# Replacements in an antibody Fv against the RecR Toprim domain

The target was the Toprim domain of recombination protein RecR from Synechocystis sp.

Target sequence: SVICVVSDPRDVIALEKTREFRGKYHVLGGVISPMDGIGPEQLTIQPLLHRVSQPEIKEVILAISPSVEGETTTLYLGKLLQPFTKVTRIAFGLP

Starting Fv, numbered sequentially along each chain: VH: QVQLQESGPGLVKPSQTLSLTCSFSGFSFSSGGTIYGWIRQPSGKGLEWLAYINYDDGKYYNPSLKSRLTISKDTSKNQVSLKITSVTAADTAVYFCARLNYKGLEYWGQGTLVTVSS VL: DIQMTQSTSSLSASVGDRVTITCRASQRIDSSLAWYQQKPGKAVKLLIYYASSLYSGVPSRFSGSGSGTDYTLTISSLQQEDFATYFCQQLLGIQHTFGQGTKLEIK

Predicted complex (target, then binder):
Amino acid sequence: SVICVVSDPRDVIALEKTREFRGKYHVLGGVISPMDGIGPEQLTIQPLLHRVSQPEIKEVILAISPSVEGETTTLYLGKLLQPFTKVTRIAFGLP
Amino acid sequence: QVQLQESGPGLVKPSQTLSLTCSFSGFSFSSGGTIYGWIRQPSGKGLEWLAYINYDDGKYYNPSLKSRLTISKDTSKNQVSLKITSVTAADTAVYFCARLNYKGLEYWGQGTLVTVSS
Amino acid sequence: DIQMTQSTSSLSASVGDRVTITCRASQRIDSSLAWYQQKPGKAVKLLIYYASSLYSGVPSRFSGSGSGTDYTLTISSLQQEDFATYFCQQLLGIQHTFGQGTKLEIK
């Protein structure tokens, strides 16, 4: 199965309205932001790692807003997840 | 119970190709999220990551050695293999295979010593 | 490529001592770090993952801490069986590099 990673629960609603994805969601609870003092340890990244390590998970889709902080978070997650699962990215506009 | 066992030639001459095999049991290679890899340790020195191979045949190599390394798998035999070409004395080490998950290298073999000598 | 440095190659201590071993990354790895114990003739053991999480079956006298680039492994009351070499490893980039190791010896 496939997990779609978003930063905010409202992004789940936005993606469901597109009717383009029929898998599971993982909500990070934010983005990595050095300016705001938000590091990866303050996000649900360790639980995400646990989920993606399960045998049934074949792909992770990163659907994080393309802000500076969102791009940073996307690059970090791509590096972290790369050996464990297929990682792809989809375009995601601001609501 | 997961077990890993390295098999190698013991002694290899300079300029030849070193071939290593890791046999594993207690877990099938075909499970998603499963990665096997090779690490080596020269006598009295630290650990050096060499290569990983994942379930989906993704292959990742240490960049300082990438031109000489080939990792492969045989899922029917539950084996992962590593070849190192054009060996020199610098390749003398204990070679470990290990299984990687999100926690790190969770299971290791006992290691096999390979000596490169004329 | 992320370099891992364990500045202390050898450390002498006695049973009962509190011991700390340090590890520094050349760039932020933000807790994507594991600690390992190696004894001669034995399989390498994972001790700590994600910088501070204790691996199943590892005694509670082991703990990990740190963030960003600086990490420590602590043994709160050293036991005879803890004399070994300890390695850190970063798990952020694809090249999961190791520190050079710290050998913990009997004093």

All structures and binding outcomes here were model predictions, and experiments might show otherwise.

## Round 1: VH Y55W and VL I94R

VH Y55 in CDR-H2 grazed target K58, and VL I94 in CDR-L3 rested on target P83. Assessed with both replacements, the binder was predicted to fall far below the starting design, which remained the current lead. No reliable binding geometry emerged, so contacts could not explain the loss or assign it to either replacement.

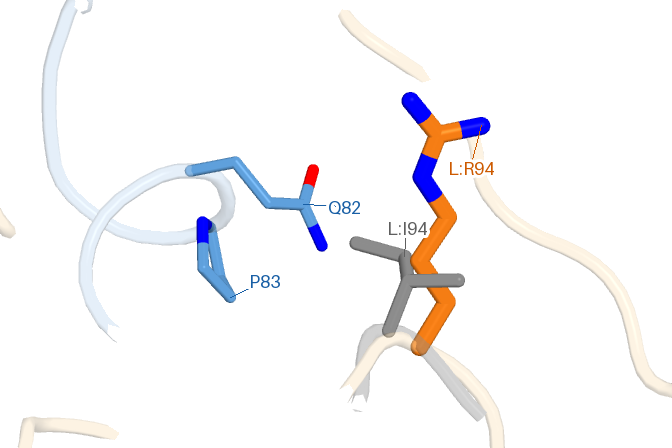
VL I94R near target Q82 and P83, with the old side chain gray, the new one orange and target residues blue. Dashes in these pictures mark polar contacts in a single prediction; a bond that most other predictions lack is treated as absent in the text.

## Round 2: VL Y50H and VL S53H

Both CDR-L2 residues met target Q46, VL Y50 through packing and VL S53 through a hydrogen bond. With the histidines in place, the modelled binder underperformed the current lead. VL H50 packed against and hydrogen-bonded to target Q46, but VL H53 found no stable partner. CDR-H3 also lost contacts with target H50, which may have contributed.

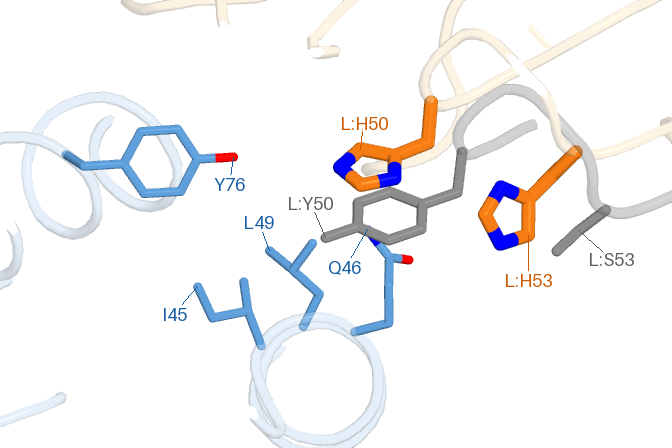
VL Y50H and VL S53H beside target I45, Q46, L49 and Y76.

## Round 3: VH G32H and VL I94S

VH G32 in CDR-H1 skimmed target S53, Q54 and P55, while VL I94 lay against target P83. When the binder took on this pair, its predicted engagement was about the same, and the current lead stayed. VH H32 packed against target P55 and K58 and hydrogen-bonded to the I57 backbone, whereas VL S94 scarcely reached target P83. Gain and loss may have cancelled.

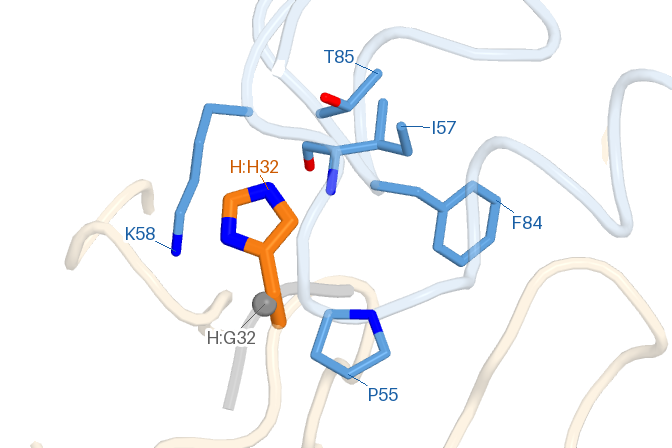
VH G32H with target P55, I57 and K58.

## Round 4: VH G33M and VH I35L

In CDR-H1, VH G33 only brushed target S53 and F84, and VH I35 sat against target P83 and F84. Per the model, the replacements boosted affinity, and both entered the current lead. VH M33 packed against target V52, S53 and F84, while VH L35 kept the isoleucine's partners. A flexible, nonpolar side chain plausibly filled space that glycine had left empty, although neither replacement was tested alone.

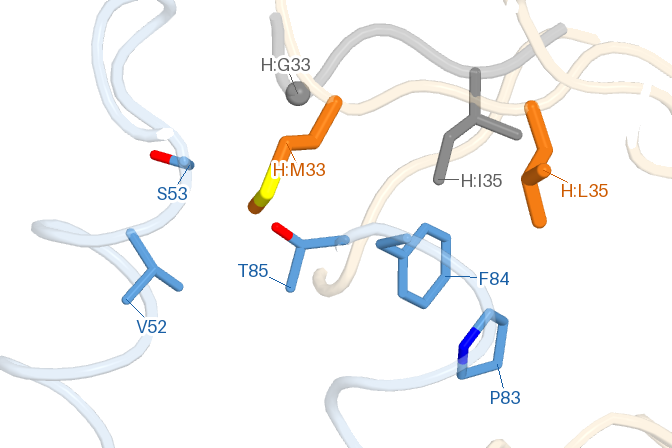
VH G33M and VH I35L among target V52, S53, P83 and F84.

## Round 5: VH M33F and VH N101Y

VH M33 contacted target V52, S53 and F84, and VH N101 in CDR-H3 grazed that same F84. After these replacements, computed affinity was lower than the current lead's. VH F33 additionally reached target L81 and T85, and VH Y101 hydrogen-bonded to target S53, but VL lost contacts with target Y76 and K79. The added rings may have eased VL away from its helix.

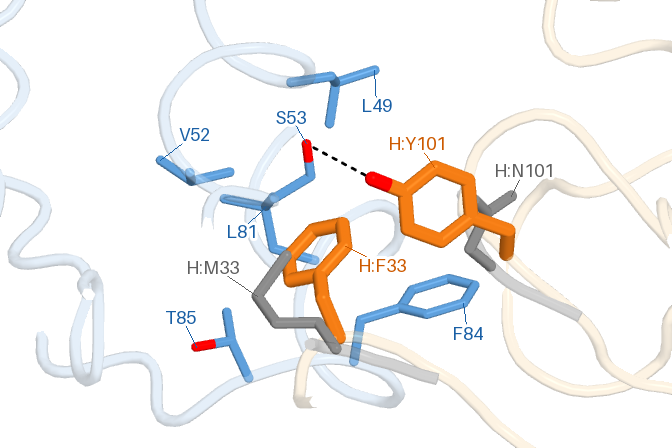
VH M33F and VH N101Y near target V52, S53, L81 and F84.

## Round 6: VH G32R and VH Y102W

VH G32 lightly touched target S53 and P55, while VH Y102 in CDR-H3 leaned on target L49 and S53. Carrying both replacements, the Fv was predicted to be a stronger binder and became the current lead.

VH W102 packed against target Q46, L49 and H50, with hydrogen bonds to the L49 backbone and S53. The broad indole, with its NH donor, seemed suited to this partly polar helix surface. VH R32 packed against target K58 despite their shared positive charge, and its own contribution was unresolved.

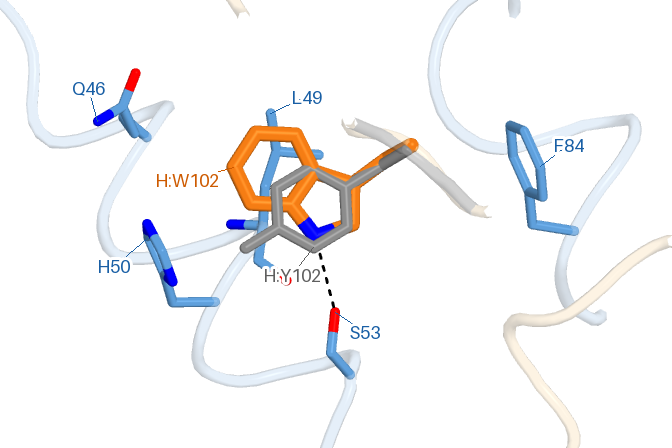
VH Y102W against target Q46, L49, H50 and S53.

## Round 7: VL S32V and VL H96L

VL S32 in CDR-L1 just reached target L80, and VL H96 in CDR-L3 skimmed target P83 and F84. Assessed computationally, the variant underperformed the current lead. VL V32 packed against target Y76 and L80, but VL L96 made no lasting contact, and VL S53 lost its hydrogen bond to target Q46. The branched valine or the missing histidine may have disturbed the surrounding fit.

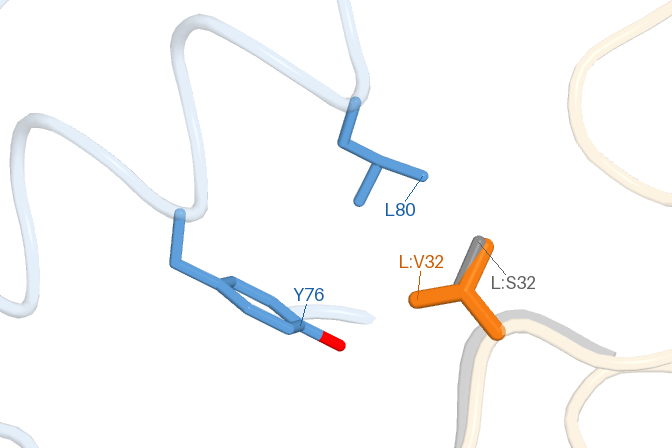
VL S32V beside target Y76 and L80.

## Round 8: VH W102T and VL D30F

VH W102 engaged target Q46, L49, H50 and S53. VL D30 in CDR-L1 lay against target P40 and Y76, its backbone hydrogen-bonded to the latter. With these replacements in place, the binder appeared weaker than the current lead in the model. VH T102 touched target L49, L80 and F84, and VL F30 touched target T72 and Y76. Both positions lost their hydrogen bonds, which the new packing apparently did not repay.

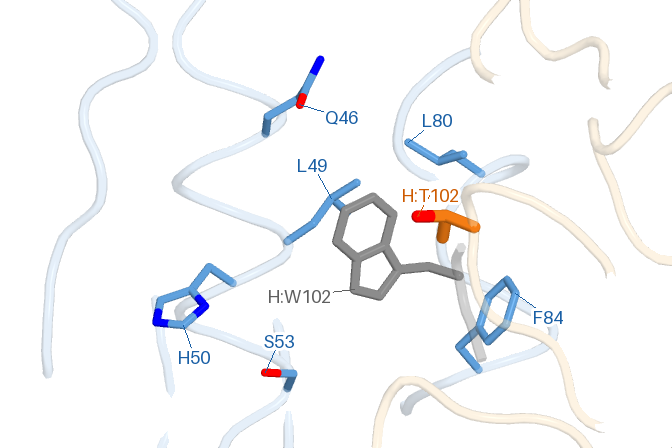
VH W102T with target Q46, L49, H50, L80 and F84.

## Round 9: VH M33L and VH L100H

VH M33 nestled among target V52, S53, F84 and T85, and VH L100 in CDR-H3 met target F84. Once the binder took on this pair, its expected engagement was roughly preserved, and the current lead was kept. VH L33 retained the methionine's partners and added target L81, while VH H100 still met target F84. Both seemed able to supply similar packing.

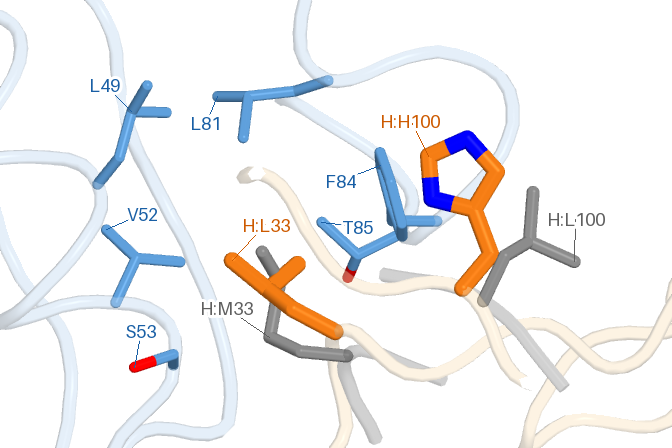
VH M33L and VH L100H around target V52, L81, F84 and T85.

## Round 10: VH M33I and VH W102F

VH M33 covered target V52, S53, F84 and T85, and VH W102 spanned target Q46, L49, H50 and S53. Per the model, the replacements lowered affinity far below the current lead's. The binder could not be placed with confidence, leaving no contacts to interpret. On chemical grounds, isoleucine's branching and phenylalanine's lack of a hydrogen-bond donor were both possible causes.

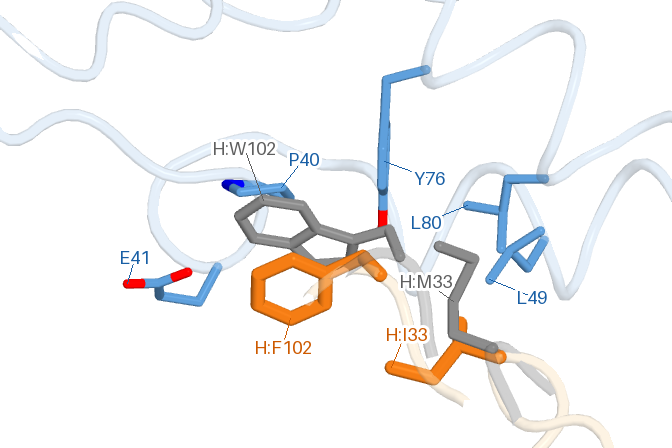
VH W102F and VH M33I, with the old binder overlaid on the new pose and target P40, E41, L49, Y76 and L80 drawn.

## Round 11: VH N101T and VH W102Y

VH N101 brushed target F84, while VH W102 lay along target Q46, L49 and H50 and bonded to L49 and S53. After both replacements, predicted affinity was lower than the current lead's. VH T101 remained peripheral. VH Y102 packed against target L49, H50 and S53 without the indole's hydrogen bonds or reach to Q46, a loss that apparently went uncompensated here.

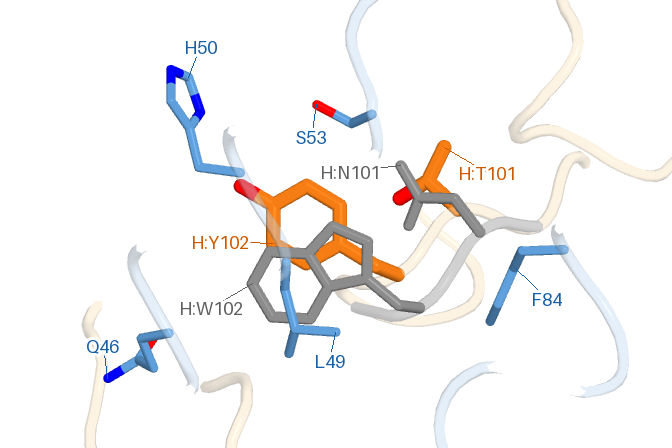
VH W102Y and VH N101T near target Q46, L49, S53 and F84.

## Round 12: VL Y49H and VL Y50L

Framework residue VL Y49 grazed target Q46 and H50. VL Y50 rested on target Q46 and L49 and hydrogen-bonded to target Y76. Carrying the pair, the Fv was modelled as a weaker binder than the current lead. Both new residues reached only target Q46, VL H49 faintly. Leucine lacked the length and hydroxyl to bridge to target Y76, a plausible part of the cost.

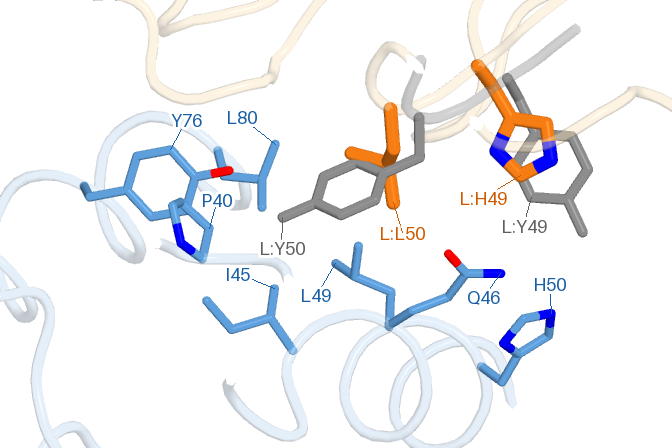
VL Y50L and VL Y49H with target Q46, L49, H50 and Y76.

## Round 13: VH L100G and VH W102Y

VH L100 sat against target F84, and VH W102 held target Q46, L49, H50 and S53. Assessed in the model, the variant performed much like the current lead and was not adopted. VH G100 had no stable contact, and VH Y102 again packed without hydrogen bonds. New bonds from VH S31 and R32 to the backbones of target S53 and I57 may have compensated.

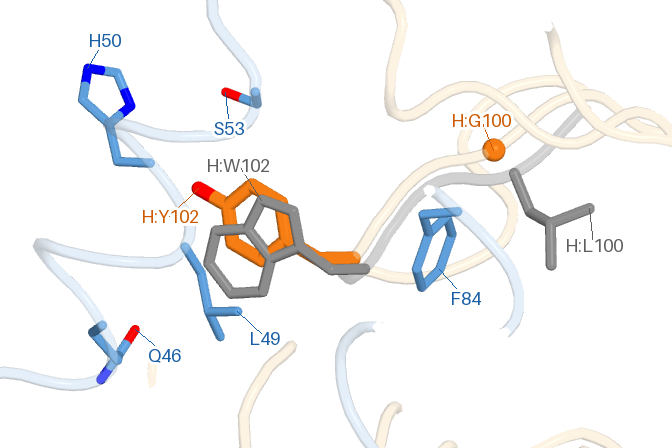
VH W102Y and VH L100G beside target L49, H50, S53 and F84.

## Round 14: VH R32S and VH L35V

VH R32 lay against the like-charged target K58, and VH L35 covered target P83 and F84. With serine and valine in place, the binder was predicted to underperform the current lead. VH S32 lost steady contact, and VH V35 kept only target F84. The backbone bond between VL G93 and target K79 also disappeared. Lost contacts seemingly outweighed any relief from charge repulsion.

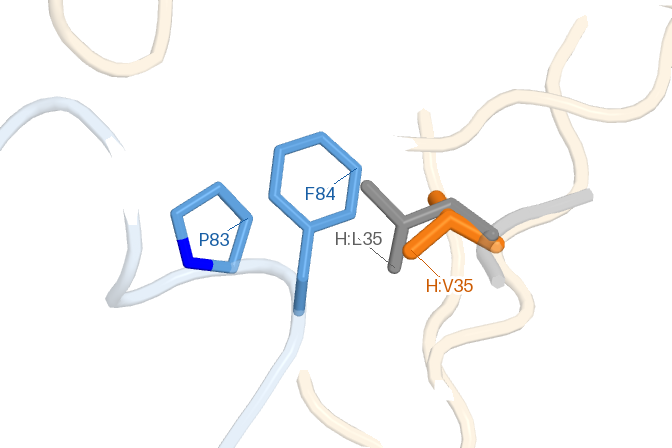
VH L35V next to target P83 and F84.

## Round 15: VH M33V and VL D30M

VH M33 touched target V52, S53, F84 and T85, while VL D30 engaged target P40 and Y76. When the binder took on these replacements, its predicted engagement was probably impaired, and the current lead stayed. VH V33 reached only target S53, suggesting that valine was too short. VL M30 added packing against target I32 and L80 but gave up the backbone hydrogen bond to target Y76.

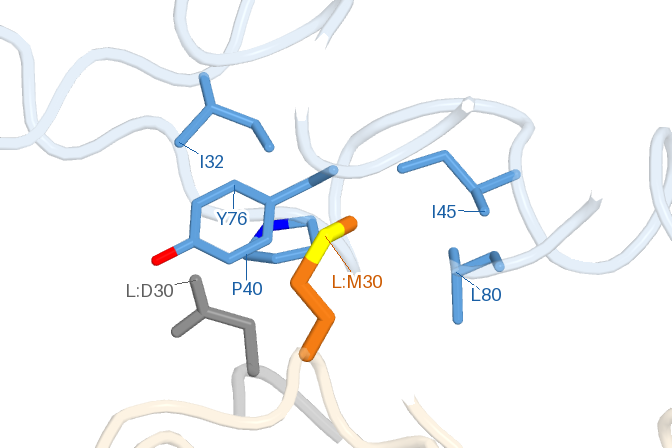
VL D30M among target I32, P40, Y76 and L80.

## Round 16: VH W102Y and VL I94T

VH W102 contacted target Q46, L49, H50 and S53, and VL I94 by now rested on target Q82. Per the model, this pair lowered affinity relative to the current lead. VL T94 touched target Q82 and P83, but VH Y102 kept only packing against target L49 and H50. As in round 11, the other changes apparently failed to make up for the indole.

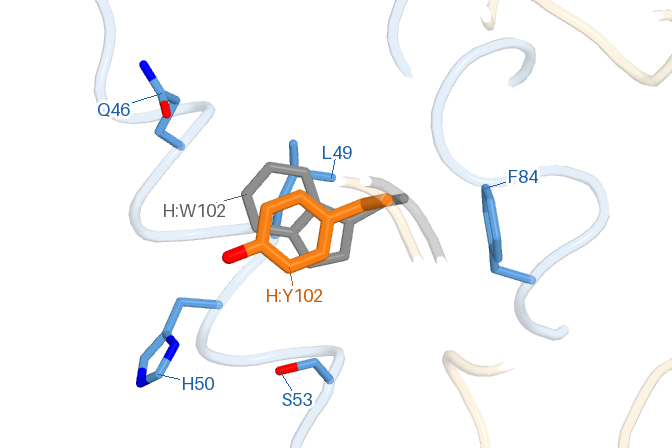
VH W102Y facing target Q46, L49, H50 and S53.

## Round 17: VH W102F and VL I29W

VH W102 ran along the target helix from Q46 to S53, and VL I29 in CDR-L1 skimmed target Y76. After the replacements, computed affinity was far lower than the current lead's. The binder shifted on the target, with VH F102 meeting only target L49 and S53 and VL W29 bonding backbone to backbone with target E41. Losing the indole's hydrogen bonds, adding bulk to CDR-L1, or both may have displaced it.

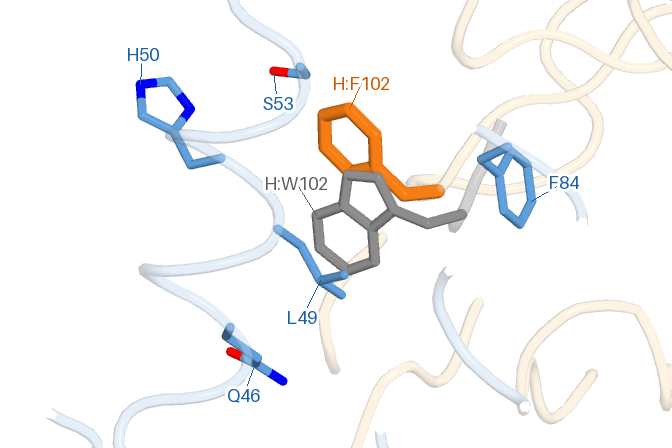
VH W102F near target Q46, L49, H50 and S53.

## Round 18: VH K103T and VL Y50R

VH K103 in CDR-H3 brushed target H50, and VL Y50 bridged target Q46, L49 and Y76. Carrying these replacements, the Fv was expected to bind more weakly than the current lead. VH T103 had no steady partner. VL R50 kept target L49 and the hydrogen bond to Y76, but both it and VL S53 lost target Q46. The tyrosine ring may have supported that glutamine better.

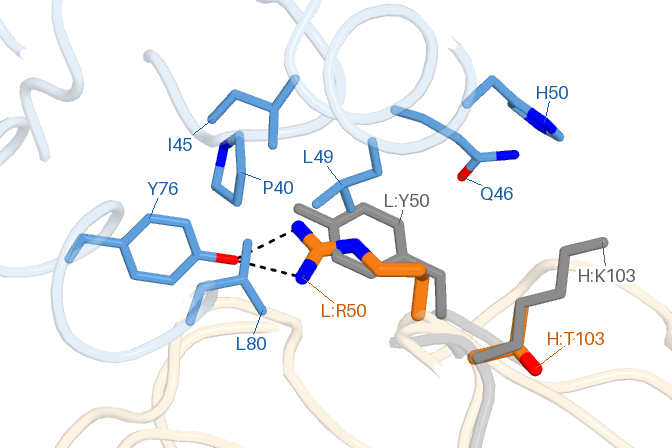
VL Y50R and VH K103T with target Q46, L49, H50 and Y76.

## Round 19: VL D30E and VL S32A

VL D30 lay against target P40 and Y76, with a backbone hydrogen bond to the latter, and VL S32 grazed target L80. Assessed with both replacements, the binder was predicted to outperform the current lead and took its place. VL E30 kept the aspartate's contacts, VL A32 lightly touched target Y76 and L80, and VL I94 regained target P83. These small differences did not clearly explain the gain.

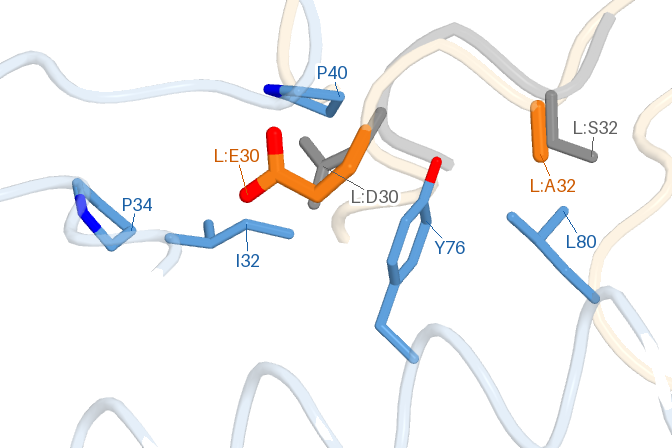
VL D30E and VL S32A beside target P40, Y76 and L80.

## The final design

The best design came from round 19 and carried VH G32R, G33M, I35L and Y102W with VL D30E and S32A. It was predicted to bind far better than the starting Fv, and its interface was modelled with confidence.

Final sequence: VH: QVQLQESGPGLVKPSQTLSLTCSFSGFSFSSRMTLYGWIRQPSGKGLEWLAYINYDDGKYYNPSLKSRLTISKDTSKNQVSLKITSVTAADTAVYFCARLNWKGLEYWGQGTLVTVSS VL: DIQMTQSTSSLSASVGDRVTITCRASQRIESALAWYQQKPGKAVKLLIYYASSLYSGVPSRFSGSGSGTDYTLTISSLQQEDFATYFCQQLLGIQHTFGQGTKLEIK

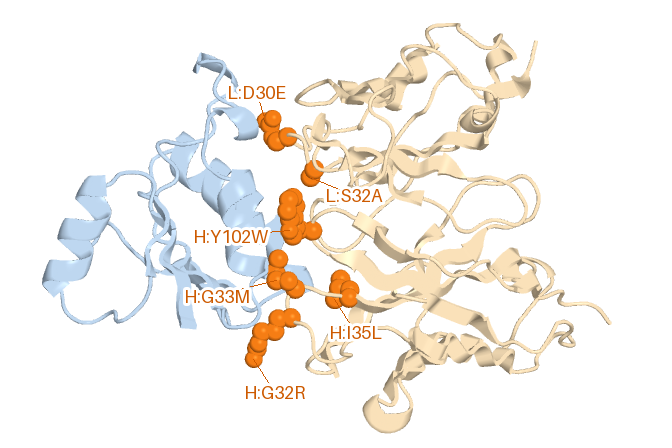
The whole final complex, with the target pale blue, the binder pale orange and side chains that differ from the start as orange spheres.

## What the predictions favored for this target

In VH, the predictions favored tryptophan at 102, combining broad packing with hydrogen bonds along the target helix from Q46 to S53. Tyrosine kept pace only alongside VH L100G. Target V52, P83 and F84 suited nonpolar side chains with enough reach: methionine or leucine at VH 33 and leucine at VH 35. Arginine at VH 32 was accommodated beside target K58, and VH 100 appeared tolerant.

In VL, they favored tyrosine at 50, bridging target Q46, L49 and Y76, and serine at 53, bonding to target Q46. Glutamate at VL 30 paired with a small alanine at VL 32 suited the surface around target P40 and Y76. VL L92 and I94 supplied nonpolar packing from target Y76 to P83, with VL G93 bonding to the target K79 backbone.

Because replacements came in pairs, the choices to avoid were inferences. The predictions disfavored designs with phenylalanine or threonine at VH 102, aromatic or beta-branched residues at VH 33, arginine at VL 94, tryptophan at VL 29, or any tested substitute for VL Y50. Extra packing at one site often failed to improve predicted binding when established contacts elsewhere were lost.